The target was the nucleoid-associated protein PP_4268, and the sequence used may represent one domain of it.

Target sequence: MMKGGMAGLMKQAQQMQEKMQKMQEELANAEVTGQSGGGLVSVVMTGRHDVKRVSIDQSLMSTDEDDKEVLEDLIAAALNDAVRKVEQSSQEKMGGMTAGMQLPPGFKMPF

Starting binder, a 63-residue minibinder: LAKIIRALIERAKGRSREIVRMLRLLERAEEEAARSGKGRSPEFRREYRRMLREVLRIFAAEQ

The site combined a glycine-rich loop (target Gly37 to Gly39), its flanking strands and a mostly helical stretch from Asp57 to Arg84, where acidic side chains lay among hydrophobic ones. All structures and outcomes here were computed, so each change in affinity is a prediction and not a measurement. The starting design, which could not be placed reliably on the target, served as the current lead at the outset.

## Variant 1: Arg49Ala

This swap shortened Arg49, in the binder's third helix, which had no assignable target partners. Predicted affinity decreased. The variant also lacked a reliable pose, so contacts could not explain the loss.

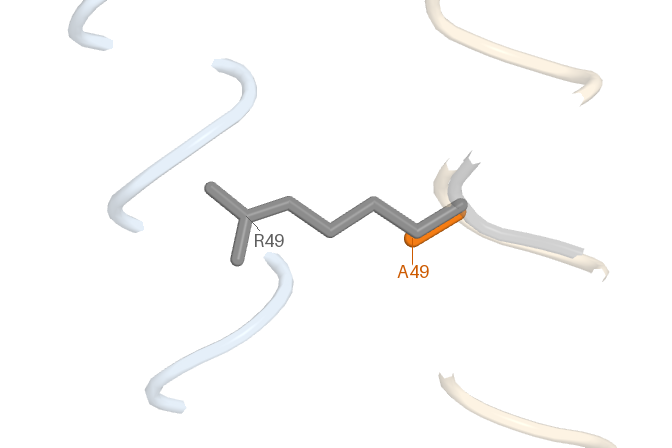
Arg49Ala, with the old binder laid onto the new pose, the old side chain gray and the new one orange; target residues, blue in these close-ups, are too distant to appear. Only one of the repeated predictions is pictured each time, with dashes for its possible hydrogen bonds; the text counts only contacts that most of the models share.

## Variant 2: Leu1Asp, Arg11Gly, Arg15Glu

Three binder residues without established contacts were changed: Leu1 at the amino terminus, Arg11 in the first helix and Arg15 in the following loop. The result was a decrease in predicted affinity, still with no dependable pose. The added negative charge may have suited the acidic site poorly, and glycine may have loosened the helix.

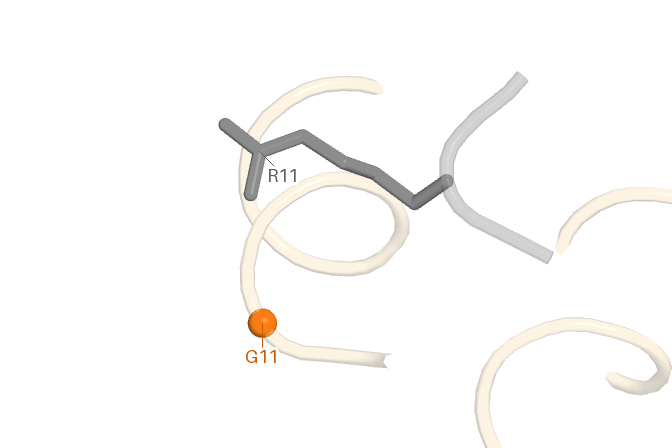
Arg11Gly, with the old binder laid onto the new pose and no target residue close enough to draw.

## Variant 3: Leu1Met, Arg53Asn, Leu56Glu

Binder Leu1 became methionine, while Arg53 and Leu56 in the third helix became asparagine and glutamate. None had known partners. Predicted affinity was essentially unchanged, and the starting design was kept. With both poses uncertain, this said little about what these positions would tolerate in an interface.

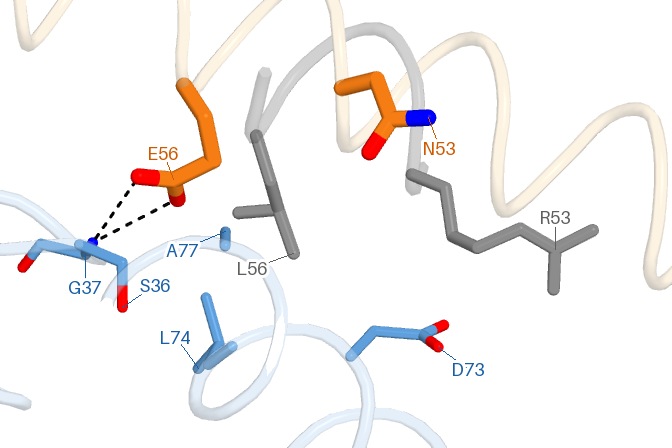
Leu56Glu and Arg53Asn, with target Ser36, Gly37, Asp73, Leu74 and Ala77.

## Variant 4: Arg53Tyr

Binder Arg53, still without defined contacts, was replaced alone by tyrosine. Predicted affinity increased, and this variant became the current lead. A credible pose emerged, with Tyr53 lying against target Asp73 and Ala77 and hydrogen bonding to Asn80. The rigid ring and its hydroxyl probably helped settle the binder against the target helix.

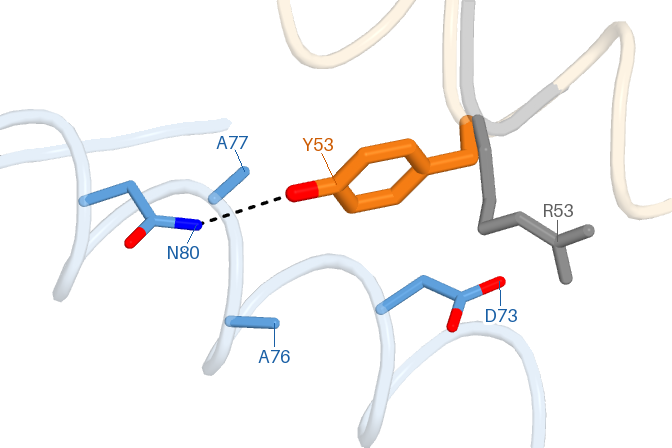
Arg53Tyr, with target Asp73, Ala76, Ala77 and Asn80.

## Variant 5: Gln63His

The binder's last residue, Gln63, which only grazed target Gln35 and Gly38, became histidine. Predicted affinity decreased sharply, and the pose became unreliable. Such light contact hardly explained so large an effect, although a flexible amide may have fitted beside the glycine loop more easily than a ring.

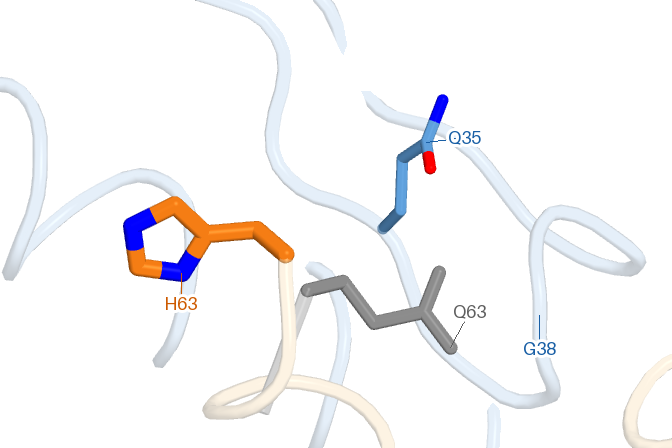
Gln63His, with target Gln35 and Gly38.

## Variant 6: Ala7Leu, Arg11Glu, Leu56Ile

In the current lead, binder Ala7 made no consistent contact, and Leu56 rested on target Asp73 and Leu74. Binder Arg11 lay against Gly38 and Leu40, hydrogen bonded to the Gly38 backbone and formed a salt bridge with Asp57. Swapping all three decreased predicted affinity and left no trustworthy pose. Charge reversal was the likeliest cause, since glutamate would repel Asp57, but it was not tested alone.

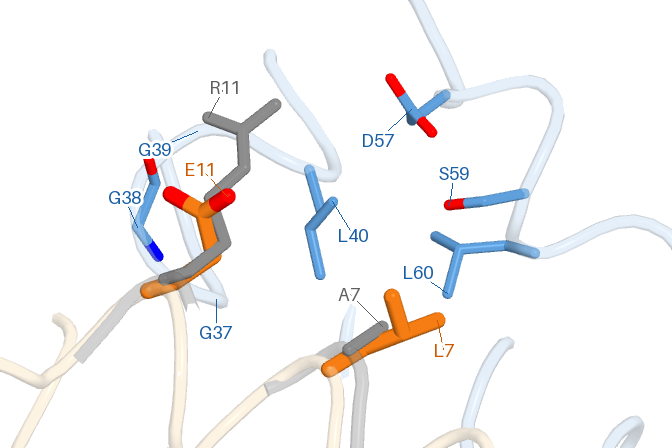
Arg11Glu and Ala7Leu, with target Gly38, Leu40, Asp57 and Ser59 among the residues drawn.

## Variant 7: Arg11Glu, Tyr48Met, Ala60Val

The reversal at binder Arg11, the partner of target Asp57, was combined with two third-helix swaps. Tyr48 had no lasting target contact, whereas Ala60 sat against target Ser36 and Asp81. A large decrease in predicted affinity followed, with no reliable pose. Losing the arginine's salt bridge was again a plausible cause, though the other swaps could have contributed.

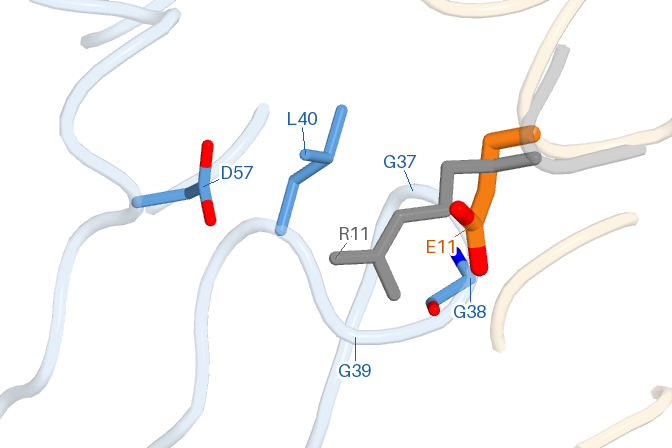
Arg11Glu, with the variant laid onto the earlier pose beside target Gly37 to Leu40 and Asp57.

## Variant 8: Ile4Val, Arg11Tyr, Arg40Pro

Binder Ile4, in the first helix, had nestled against target Leu60, Asp67 and Val70. Arg11 had paired with target Asp57, and the loop residue Arg40 with Asp66. With all three replaced, predicted affinity decreased steeply and no pose could be trusted. Valine offered less hydrophobic surface, and neither tyrosine nor proline could form a salt bridge, so several losses may have added up.

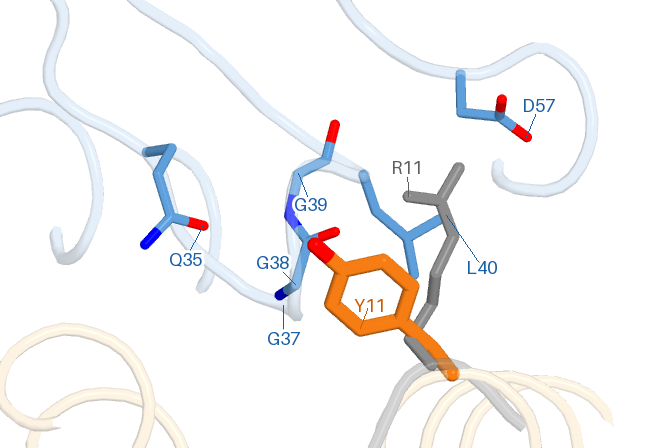
Arg11Tyr, with the variant laid onto the earlier pose beside target Gly38, Leu40 and Asp57.

## Variant 9: Lys3Arg, Ala60Val

Binder Lys3, in the first helix, had brushed target Ser59 and Met61, while Ala60 had touched Ser36 and Asp81. Exchanging them for arginine and valine greatly decreased predicted affinity. The pose became uncertain, and the earlier contacts offered no clear explanation for such modest swaps.

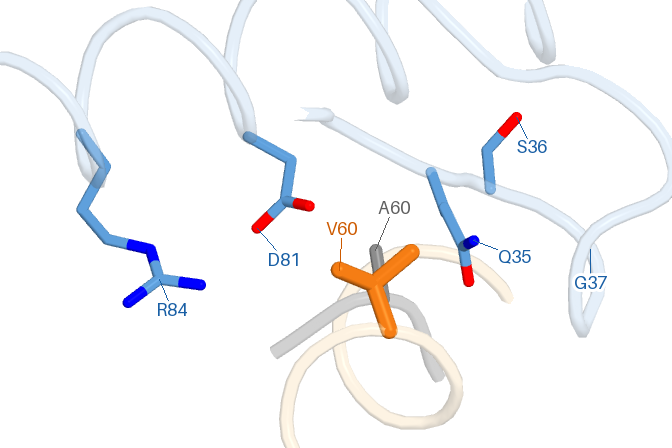
Ala60Val, with target Gln35, Ser36, Gly37, Asp81 and Arg84.

## Variant 10: Ile4Lys, Leu8Met

Both swaps altered the hydrophobic face of the binder's first helix, where Ile4 met target Leu60, Asp67 and Val70, and Leu8 met Gly37 and Leu40. Predicted affinity decreased substantially, and the binder could no longer be placed with confidence. Lysine probably paid a price for bringing charge between Leu60 and Val70, even with Asp67 nearby. The methionine's share was unknown.

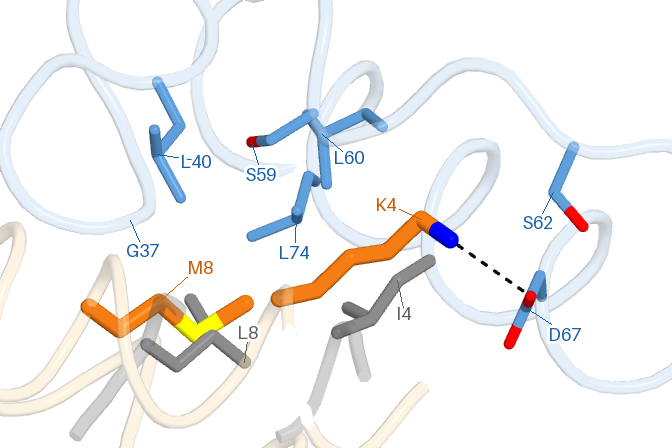
Ile4Lys and Leu8Met, with target Gly37, Leu40, Leu60 and Asp67 among the residues drawn.

## Variant 11: Arg15Glu, Arg40Lys, Arg49Glu

Three binder arginines were replaced. Arg15 had hydrogen bonded to the backbone of target Gly38, Arg40 had paired with Asp66, and Arg49 had formed salt bridges with Glu69, Glu72 and Asp73. The decrease in predicted affinity was large, and no dependable pose remained. Glutamate at 49 would have faced a cluster of like charges, while glutamate at 15 could not donate the side-chain hydrogen bond.

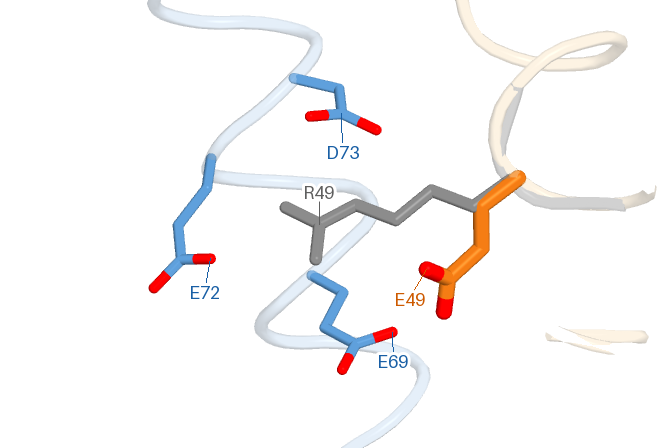
Arg49Glu, with the variant laid onto the earlier pose beside target Glu69, Glu72 and Asp73.

## Variant 12: Leu1Ile, Arg11Tyr, Leu56Ala

Binder Leu1 had leaned on target Asp66, with its backbone hydrogen bonded to Asp67. Arg11 had bridged Gly38 and Asp57, and Leu56 had covered Asp73 and Leu74. These swaps together decreased predicted affinity markedly and left the pose unresolved. Removing the charge at 11 and the bulk at 56 may have weakened the hold of both contacting helices.

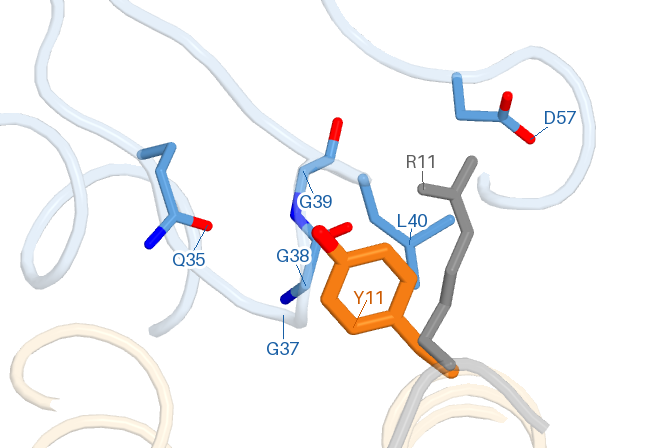
Arg11Tyr, with the variant laid onto the earlier pose beside target Gln35, Gly38, Leu40 and Asp57.

## Variant 13: Ala7Leu, Tyr53Lys, Leu56Ile

Binder Ala7 had no steady partner, Tyr53 touched target Asp73, Ala77 and Asn80, and Leu56 touched Asp73 and Leu74. Predicted affinity increased, and all three swaps passed into the current lead.

Leu7 lightly touched target Leu40 and Ser59, Lys53 lay against Asp73, and Ile56 kept the leucine's partners. Elsewhere, binder Leu1 and Arg40 lost contact with Asp66, and Arg49 lost its salt bridge to Glu72, so contacts alone did not explain the gain. Lysine may have suited the acidic surroundings. Variant 6 had shared the swaps at 7 and 56, which strengthened the suspicion that Arg11Glu caused its decline.

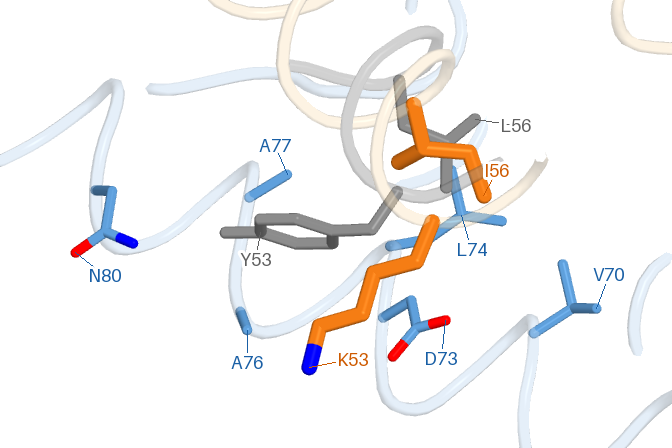
Leu56Ile and Tyr53Lys, with target Val70, Asp73, Leu74, Ala77 and Asn80 among the residues drawn.

## Variant 14: Lys3Arg, Ala60Val

The swaps of variant 9 were applied to the current lead. Here binder Lys3 only skimmed target Ser59, while Ala60 touched Ser36 and made a backbone hydrogen bond to Arg84. Predicted affinity increased, and both swaps were carried forward.

Arg3 hydrogen bonded to the Ser59 backbone and formed a salt bridge with Asp67, while Val60 rested on Ser36 and Asp81. Binder Leu1 regained Asp66, and Gln63 reached Ser36 and the Gly37 backbone, although Ile56 lost Asp73. Both ends of the binder thus seemed better secured. The contrast with variant 9 showed that this pair's effect depended on the surrounding sequence.

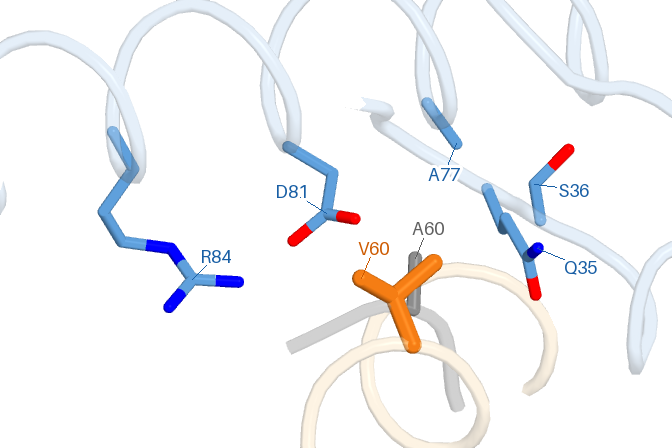
Ala60Val, with target Gln35, Ser36, Ala77, Asp81 and Arg84.

## Variant 15: Arg3Val, Arg15Lys

Binder Arg3 had engaged target Ser59 and Asp67, and Arg15 had lain on Gly38 and hydrogen bonded to its backbone. Replacing both decreased predicted affinity. Val3 made no persistent contact, Lys15 scarcely reached Gly38, and binder Gln63 lost its contacts with Ser36 and Gly37. Arginine's broad, hydrogen-bonding tip probably mattered, since retaining the charge at 15 did not retain the bond.

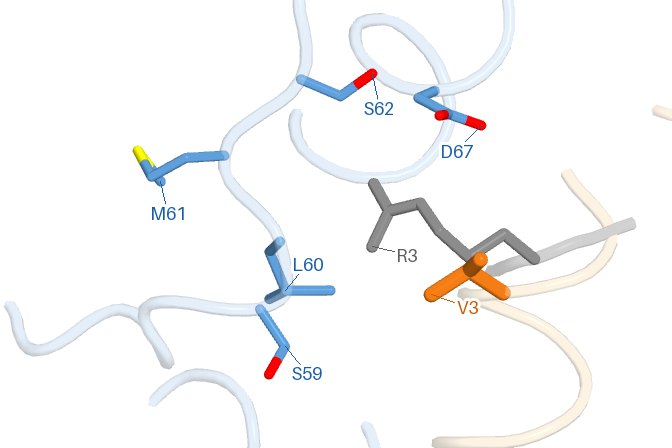
Arg3Val, with target Ser59, Leu60, Met61, Ser62 and Asp67.

## Variant 16: Glu10Ala, Glu47Gly, Ile58Asp

These swaps changed Glu10 in the binder's first helix and Glu47 and Ile58 in its third, none of which consistently touched the target. Predicted affinity increased, making this variant the current lead. The new residues also stayed clear of the target, so contacts did not explain the improvement. A slightly less negative net charge may have helped near the acidic site.

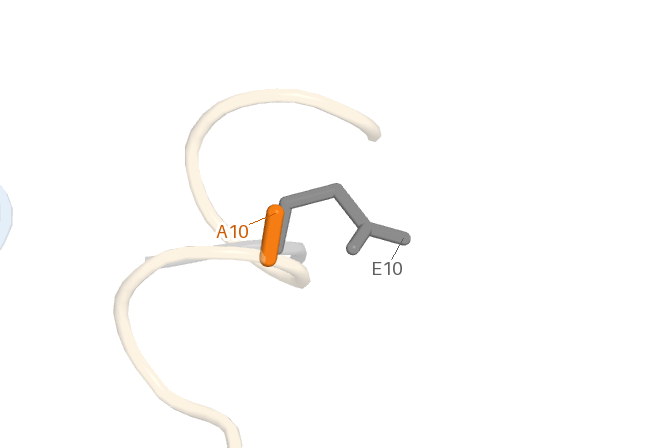
Glu10Ala, with no target residue close enough to draw.

## Variant 17: Ile4Leu, Ile56Ala

Binder Ile4 had fitted against target Leu60, Asp67 and Val70, and Ile56 against Leu74. With leucine and alanine in their places, predicted affinity decreased sharply and the pose was no longer reliable. Alanine was probably too short to cover Leu74, and leucine's different branching may have fitted less well at 4. The two effects could not be separated.

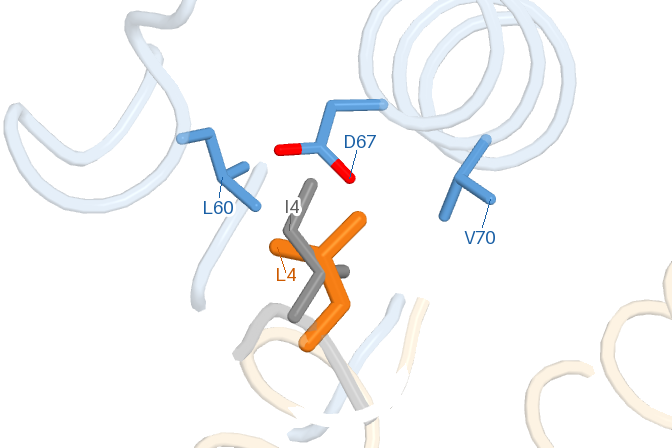
Ile4Leu, with target Leu60, Asp67 and Val70.

## The resulting design

Variant 16 was the best design overall, with a confidently modelled interface and a predicted affinity far above that of the start. It carried Lys3Arg, Ala7Leu, Glu10Ala, Glu47Gly, Arg53Lys (by way of tyrosine), Leu56Ile, Ile58Asp and Ala60Val.

Final binder: LARIIRLLIARAKGRSREIVRMLRLLERAEEEAARSGKGRSPEFRRGYRRMLKEVIRDFVAEQ

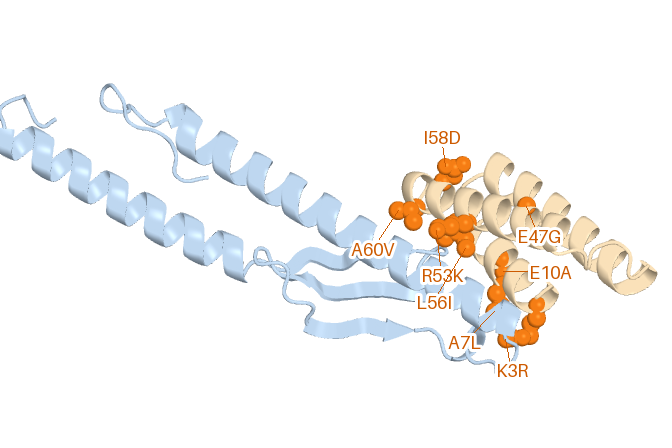
The whole final complex, with the target pale blue, the binder pale orange and side chains that differ from the start as orange spheres.

The predictions favored a hydrophobic center on the binder's first and third helices. Binder Ile4 met target Leu60 and Val70, Leu52 met Val70, and Ile56 met Leu74, while Leu8 and Phe59 covered the glycine loop. Position 56 accommodated leucine or isoleucine. Leu7 against Ser59 and Val60 against Ser36 and Asp81 extended the packing, but helped only as part of particular combinations.

Around that center, the predictions favored positive charges and hydrogen-bond donors. Binder Arg3 paired with target Asp67, Arg11 with Asp57 and Arg49 with Glu69, while lysine or tyrosine at 53 lay against Asp73. Arg11, Arg15 and Gln63 hydrogen bonded to the backbone of the glycine loop.

The predictions argued against histidine at 63 and alanine at 49, each tested alone. They also disfavored designs that replaced Ile4 or Arg11, put glutamate at 15 or 49, or shortened position 56 to alanine, although those swaps always came with others.